# Fitting a minibinder to a helical face of TsaB

How can a small protein cover an oily patch while also satisfying the polar groups around it? That is the problem posed by this site on Leptospira TsaB, the dimerization subunit of the tRNA threonylcarbamoyltransferase complex. Its helices display valine, isoleucine, leucine and aromatic rings among amides and charged side chains.

Target sequence: MKVLFFDATQDWIHVSATILSSEKPGESIYEFKEYCPKESSFRLVEEIQKALQSTGWGKPDRIFVLTGPGSFTGIRITVTTARNLSQLWQIPCLGMDTIEAYCKYFSQTKNKKSTFVCLDGKQKKHYFGHLTEGNYSGTFDWTSAKIEEYLKNLQKEDVCFVYSGETNVQFYKEMIKIEETLPESMPILETKKDTILRADLKTSNYSLLLPNYIRGTYLETNTA

Starting binder, 63 residues: MSEERLRRIVRVIRRLVREFLGEDVDDDEDFEDFIEEYRDDDDDDNNEGRRFIRKMLRLIMDV

Computed backbone of the complex, before any changes:
């Protein structure tokens, strides 16, 4: 099954083309990822075009995207592109919370009991969540102070702490600046493999793919 | 090109124009003029919404 993955919800662009099957590990055919602040949303469509040209795919069988939280423009461009290509190609499209995706990615690749993800949300806030022994916390939009207070009540051993931008959190042994170690798409896609393979136009129609703006109080009126 | 595929392209373009430019291109003449304008490769356009629509149109027409 041909899966086109993309994301521009953060300060990096990520486009991949992967073959998923029920019986074998996923096979990456194309992977492009680059830290490009302020440019990621504007380059997304061009990088998708390059991926399709490189693979020779006329169209994928599925579209899978990260829906946010993240920058307003990045989320809007990512989700709008996914919805419109899904409608054009008449194929299912699916999404995943960005923080949950990275929690699952780093939990799997670093083999820690707990994985924390703390991405820069601007305005002195962060998008934050964690995965502990398979249990995802949910995604929060918190100040640094609230995150630090929350962390005081949690175990500090066997933890991977993933961040973007700057952080005051310095007491974990495994600290990862995500911009320096951008995730691969395949481990993220594998966490949703069964859902992706079973998707159809009734359960994963383009109209069901929703942006995750988390800070909804300043969202513009929906033009749907 | 199939008539159904053309109808989907028109629908996508009209939605993008409304969403990113605040314009409505319901007339066939306006739509044809709009498409002809976007066939030019002009990456120095100051309007970010027009730039995005150009890139989407190029992608859609390539497929």
């Amino acid at each position: 099954m041909k899966v086109l993955f993309f994301d521009a919800t953060q300060d990096w662009i990520h486009v991949s083309a992967t073959i998923l099957s029920s019986e074998k590990p996923g096979e990456s055919i194309y992977e492009f990822k680059e830290y490009c602040p302020k440019e990621s949303s504007f380059r997304l469509v061009e990088e998708i075009q390059k991926a399709l040209q490189s693979t020779g795919w006329g169209k994928p069988d599925r579209i899978f995207v990260l829906t946010g939280p993240g920058s307003f423009t990045g989320i809007r461009i990512t989700v709008t592109t996914a919805r419109n290509l899904s409608q054009l190609w008449q194929i299912p499209c699916l999404g995943m919370d960005t923080i949950e995706a990275y929690c699952k990615y780093f939990s799997q690749t670093k083999n820690k009991k707990s994985t924390f993800v703390c991405l820069d949300g601007k305005q002195k806030k962060h998008y934050f969540g964690h995965l502990t022994e398979g249990n995802y916390s949910g995604t929060f939009d918190w100040t640094s102070a609230k995150i630090e207070e929350y962390l005081k009540n949690l175990q500090k051993e066997d933890v991977c702490f993933v961040y973007s931008g700057e952080t005051n959190v310095q007491f974990y042994k495994e600290m990862i600046k995500i911009e320096e170690t951008l995730p691969e798409s395949m481990p993220i896609l594998e966490t949703k493999k069964d859902t992706i393979l079973r998707a159809d136009l009734k359960t994963s129609n383009y109209s069901l793919l929703l942006p995750n703006y988390i800070r909804g109080t300043y969202l513009e009126t929906n033009t749907a | 090109m199939s008539e159904e595929r053309l109808r989907r392209i028109v629908r996508v373009i009209r939605r993008l124009v409304r969403e990113f430019l605040g314009e409505d291109v319901d007339d066939d003449e306006d739509f044809e003029d709009f498409i002809e304008e976007y066939r030019d490769d002009d990456d120095d356009d100051n309007n970010e919404g027009r730039r995005f629509i150009r890139k989407m149109l190029r992608l859609i027409m390539d497929v």

The binder meets the site with its first and third helices. Every structure and outcome here comes from prediction, not from experiment. Each design is made from, and compared with, the best one so far, called the baseline. Substitutions are always in the binder.

## Met56Pro and Ile60Leu

Q: Tell me plainly: are Met56Pro and Ile60Leu predicted to help or harm binding?

A: Harm, so the baseline stays. In the binder's third helix, Met56 rests against target Val45 and Ile60 against target Leu88. The variant has no reliable docked position. Proline lacks a backbone NH and may disrupt the helix, although the leucine could share the blame.

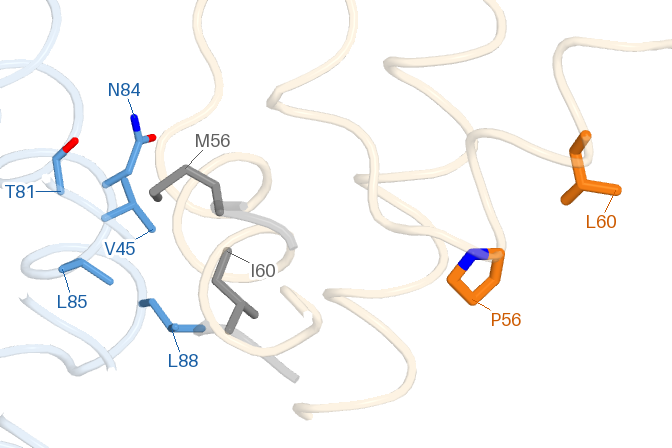
Met56Pro and Ile60Leu overlaid on the baseline pose near target Val45, Thr81 and Leu88, with old side chains gray, new ones orange and target residues blue. Only one of the repeated predictions is pictured each time, with dashes for its possible hydrogen bonds; the text follows the consensus of the predictions, so the two can differ.

## Arg8Asp and Glu19Gln

Q: True or false: Arg8Asp with Glu19Gln changes predicted binding very little.

A: False; it deteriorates, and neither is kept. In the first helix, Arg8 hydrogen-bonds to the backbone of target Leu88, while Glu19 forms a salt bridge with target Arg76. Aspartate cannot donate that hydrogen bond, and glutamine has no charge. Either loss could explain why the variant finds no convincing placement.

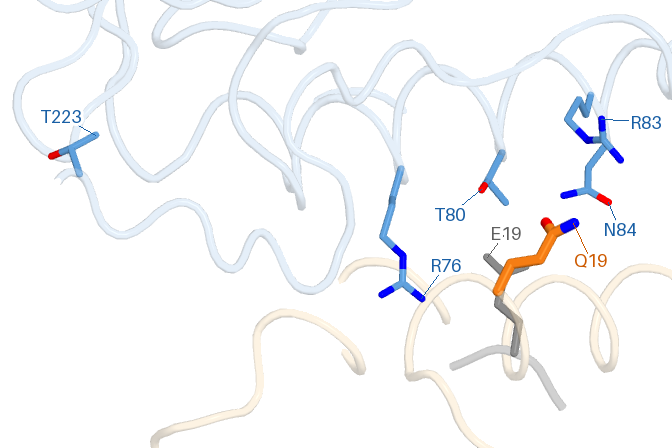
Glu19Gln near target Arg76, Thr80 and Arg83.

## Phe20Tyr

Q: Does Phe20Tyr leave predicted binding unchanged?

A: No, it goes down, and phenylalanine stays. This first-helix ring lies against target Arg76, Ile77 and Thr80. With tyrosine, the binding pose becomes uncertain. The only addition is a hydroxyl, which may be costly to bury without a hydrogen-bonding partner.

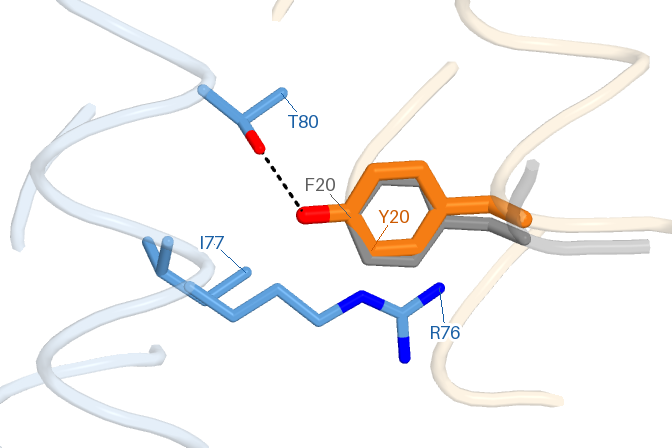
Phe20Tyr beside target Arg76, Ile77 and Thr80.

## Glu19Ala and Glu48Arg

Q: Is the Glu19Ala, Glu48Arg variant expected to bind worse?

A: Yes, worse, so it is set aside. Alanine cannot pair with target Arg76 as Glu19 does, and arginine reverses the charge where the third helix meets target Phe42. No dependable pose emerges. Removing two acids may suit a site bearing arginines poorly, but their effects cannot be separated.

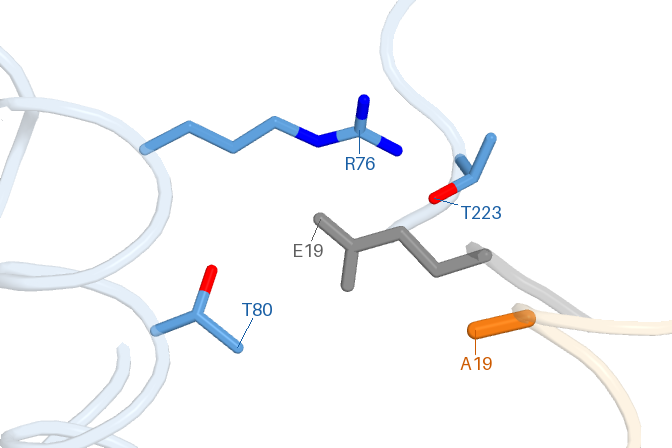
Glu19Ala overlaid on the baseline pose near target Arg76 and Thr80.

## Val12Ile

Q: What would you expect Val12Ile to do to binding strength, if anything?

A: Probably strengthen it greatly, and this design becomes the baseline. In the first helix, Val12 contacts target Asn84, whereas isoleucine also reaches Gln87 and Leu88. One extra carbon seems to fill spare room while preserving the branched, oily character.

Other contacts shift too. Binder Arg5 now leans on target Leu88, while Arg8 stops doing so and gains a hydrogen bond to the target's Gln87 backbone. Binder Phe52 picks up target Thr80.

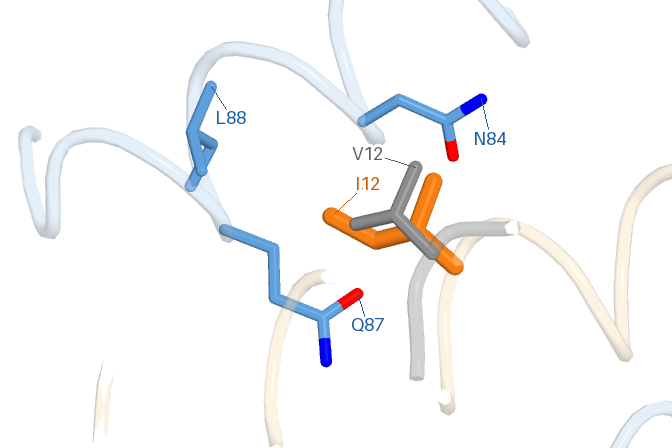
Val12Ile beside target Asn84, Gln87 and Leu88.

## Arg5Leu, Arg15Tyr and Met56His

Q: Plainly put, do Arg5Leu, Arg15Tyr and Met56His help or harm predicted binding?

A: Harm, and badly; none is kept. In the baseline, Arg5 touches target Leu88, Arg15 hydrogen-bonds to target Asn84 and Gln87, and Met56 sits against target Thr81. The variant cannot be placed with confidence. Tyrosine may fail to reproduce arginine's bonds, and histidine may be too polar for methionine's place, but no single cause is isolated.

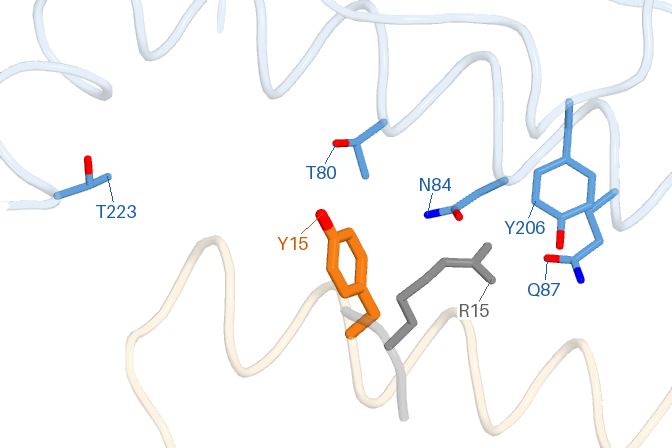
Arg15Tyr near target Thr80, Asn84 and Gln87.

## Leu16Ala, Glu19Gly and Arg58Phe

Q: True or false: Leu16Ala, Glu19Gly and Arg58Phe together make little difference to modelled binding.

A: False; it deteriorates sharply, and the baseline stands. Leu16 only grazes target Thr80 and Asn84, as Arg58 does target Gln49. Glu19 hydrogen-bonds through its backbone to target Arg76. The variant has no trustworthy pose. Shrinking the leucine and introducing flexible glycine could loosen the first helix, though the new ring on the third may also contribute.

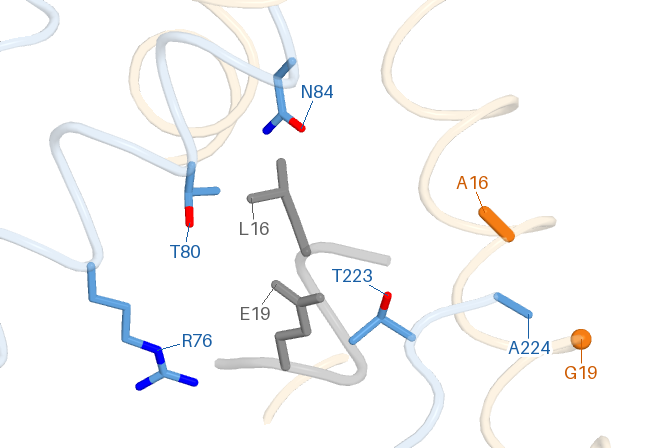
Leu16Ala and Glu19Gly overlaid on the baseline pose near target Arg76, Thr80 and Asn84.

## Lys55Phe

Q: Does Lys55Phe leave computed binding unchanged?

A: No, it falls steeply, so lysine stays. From the third helix, Lys55 lies along target Val45 and Glu46, forms a salt bridge with Glu46 and hydrogen-bonds to the target's Phe42 backbone. Phenylalanine keeps the packing but loses both polar links, which suggests that the charged tip matters.

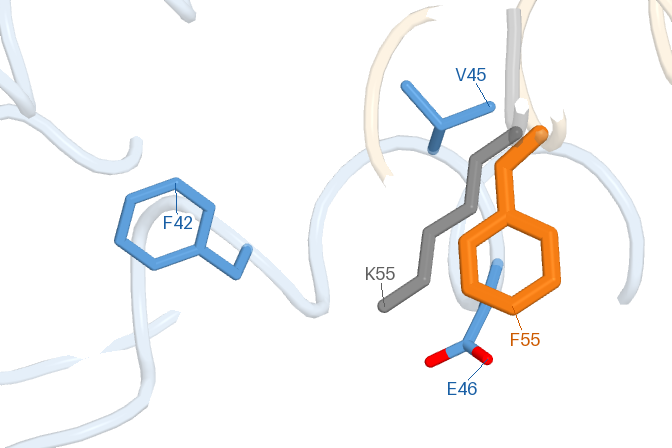
Lys55Phe beside target Phe42, Val45 and Glu46.

## Asp62Phe

Q: Is the Asp62Phe variant predicted to bind worse?

A: No, about equally, and it is not adopted. Near the end of the third helix, Asp62 hydrogen-bonds to target Gln49. Phenylalanine instead lies across target Gln49, Leu52 and Gln53. The added packing may simply offset the lost bond.

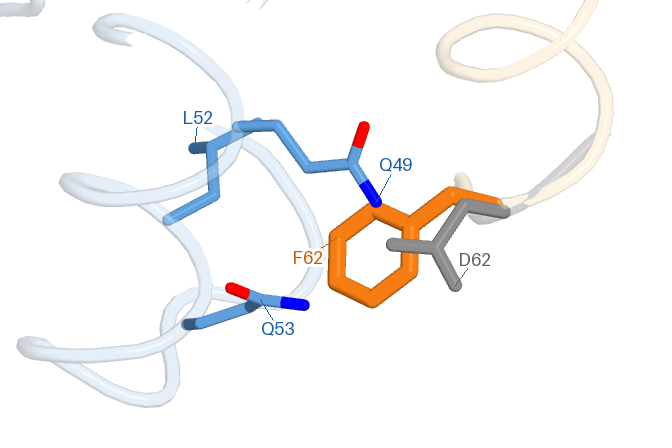
Asp62Phe beside target Gln49, Leu52 and Gln53.

## Arg11Phe, Phe20Trp and Asp33Glu

Q: What should we expect from Arg11Phe, Phe20Trp and Asp33Glu together?

A: Probably stronger binding, and all three enter the baseline. Arg11 merely brushes target Gln87, whereas phenylalanine settles against it. Phe20 now touches target Arg76 and Thr80, and tryptophan adds Ile77. Position 33, in the second helix, makes no lasting target contact either way.

Binder Arg51 also gains a salt bridge with target Glu39, while Arg8 loses its bond to the target's Gln87 backbone. Broader aromatic coverage is a plausible reason for the gain, but no one substitution can take the credit.

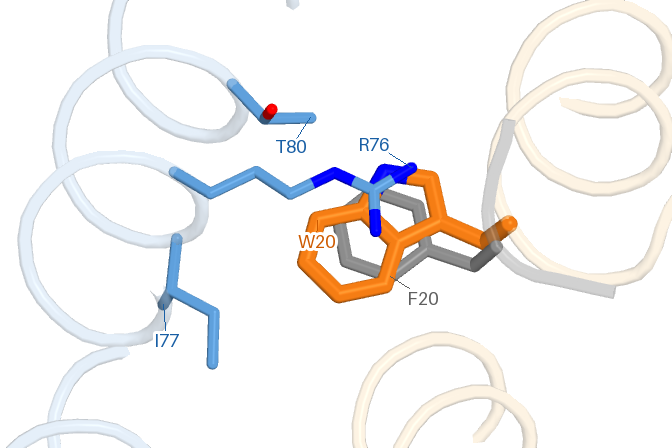
Phe20Trp beside target Arg76, Ile77 and Thr80.

## Glu19Asp and Glu48Pro

Q: Tell me plainly whether Glu19Asp with Glu48Pro helps or harms predicted binding.

A: Neither, really, and the baseline is unchanged. Aspartate preserves both the negative charge and the backbone hydrogen bond to target Arg76. Proline touches target Phe42, as glutamate does. It may be tolerated because position 48 comes early in the third helix, where a backbone NH is less needed.

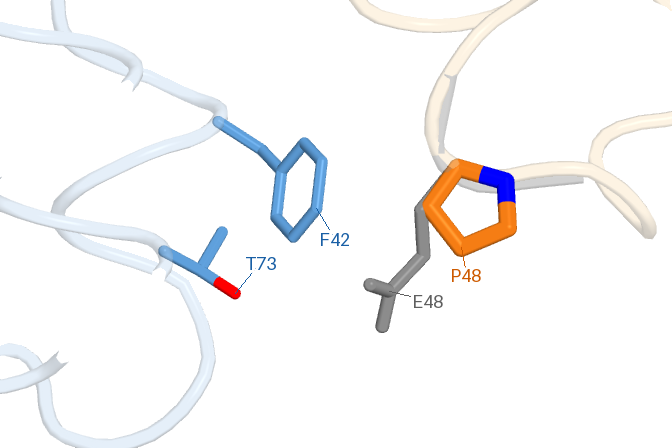
Glu48Pro near target Phe42 and Thr73.

## Val17Ala and Lys55Phe

Q: True or false: Val17Ala with Lys55Phe hardly alters predicted binding.

A: False; it deteriorates, and the pair is dropped. Position 17, in the first helix, has no persistent target contact with either side chain. Phe55 touches target Val45 but loses lysine's packing and salt bridge with Glu46. The bridge from binder Arg51 to target Glu39 also disappears. Since Lys55Phe is harmful alone, it is the likelier cause.

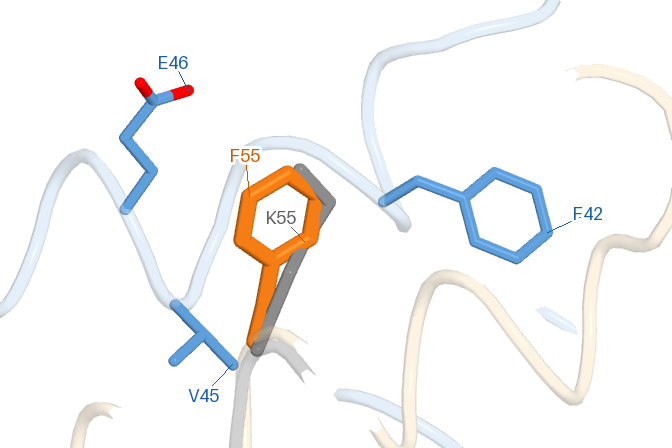
Lys55Phe near target Phe42, Val45 and Glu46.

## Asp41Gly

Q: Does Asp41Gly leave modelled binding unchanged?

A: Yes, essentially, and aspartate is retained. Neither residue in this binder loop holds a contact with the target, so removing the side chain appears to cost and gain little.

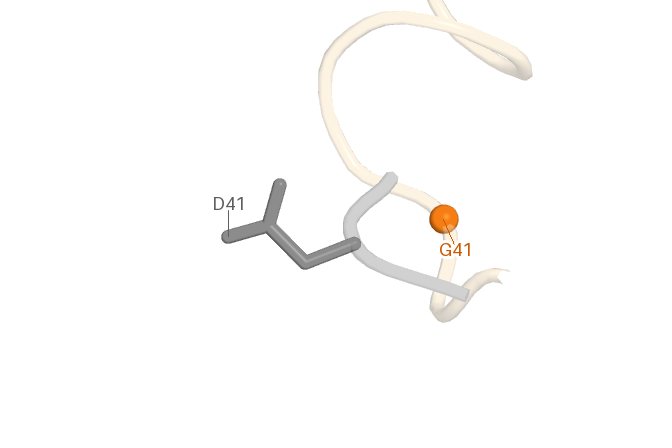
Asp41Gly with the baseline binder overlaid on the new pose, and no target residue near enough to draw.

## Val17Ala and Asp45Glu

Q: Is the Val17Ala, Asp45Glu variant expected to bind worse?

A: No, better, and it becomes the baseline. Neither helix position 17 nor loop position 45 steadily touches the target, before or after. Binder Arg8 regains its hydrogen bond to the target's Gln87 backbone, while binder Asp41 comes near the like-charged target Glu46. These contacts do not clearly explain the gain, which may reflect a subtle change in the binder's fold.

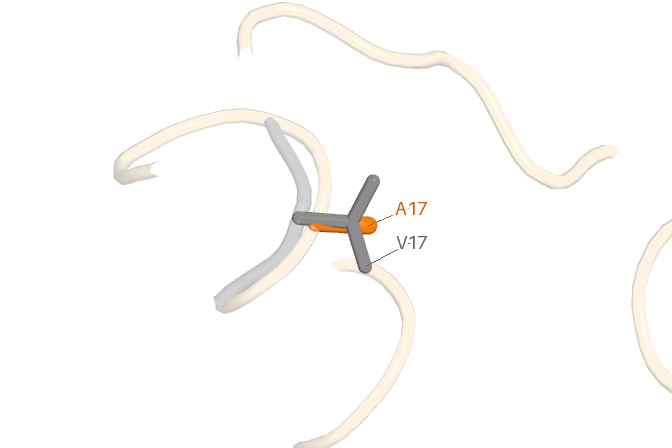
Val17Ala, with no target residue near enough to draw.

## Met56Gln

Q: Kindly say what you would expect Met56Gln to do to binding.

A: Probably weaken it, so methionine stays. Met56 nestles against target Thr81 and Leu85, whereas glutamine hydrogen-bonds to Thr81 and Asn84. Binder Phe52 loses target Val45, and Arg8 trades its bond to the target's Gln87 backbone for contact with Leu88.

Binder Arg58 gains a salt bridge with target Glu46, and Asp41 moves away from that acid, but these changes do not compensate. Nonpolar packing seems worth more at position 56 than new hydrogen bonds.

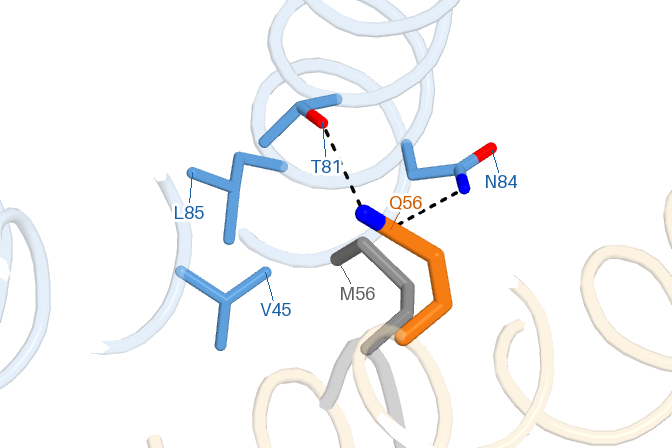
Met56Gln among target Val45, Thr81, Asn84 and Leu85.

## The resulting binder

The best design carries Arg11Phe, Val12Ile, Val17Ala, Phe20Trp, Asp33Glu and Asp45Glu. It is predicted to bind far better than the start, with a confidently modelled interface.

Final sequence: MSEERLRRIVFIIRRLAREWLGEDVDDDEDFEEFIEEYRDDDDDENNEGRRFIRKMLRLIMDV

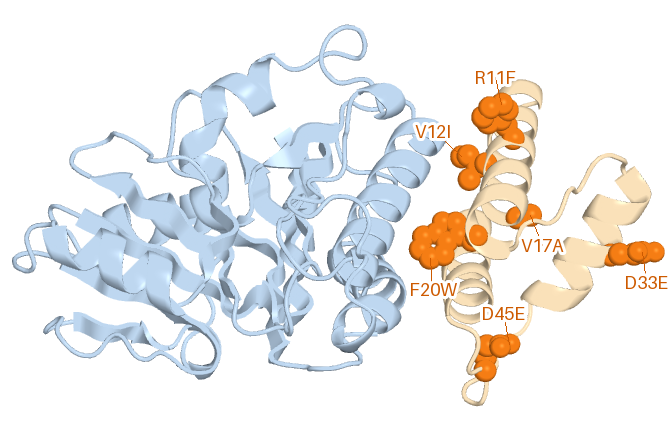
The whole final complex, with the target pale blue, the binder pale orange and side chains that differ from the start as orange spheres.

## What this target wants from a binder

Along the first helix, the predictions favor isoleucine at 12, against target Asn84, Gln87 and Leu88, which gives the clearest gain from a single substitution. Tryptophan at 20, over target Arg76, Ile77 and Thr80, and phenylalanine at 11, on target Gln87, are favored as part of a group. Arg8 and Arg15 supply hydrogen bonds around target Gln87. An acid at 19 appears preferable, although that position is never changed alone.

Along the third helix, the models favor nonpolar cover. Phe52, Met56 and Leu59 span target Val45, Ile77, Thr81 and Leu85, while Ile60 and the terminal Val63 meet target Leu88 and Trp89. Beside this strip, Lys55 and Arg51 offer positive charges to target Glu46 and Glu39. Positions 41 and 62 tolerate the replacements tried.

The predictions argue against tyrosine at 20, phenylalanine at 55 and glutamine at 56, and more tentatively against proline or histidine at 56 and glycine at 19. Overall, they favor filling nonpolar space closely while preserving the charged partners around it.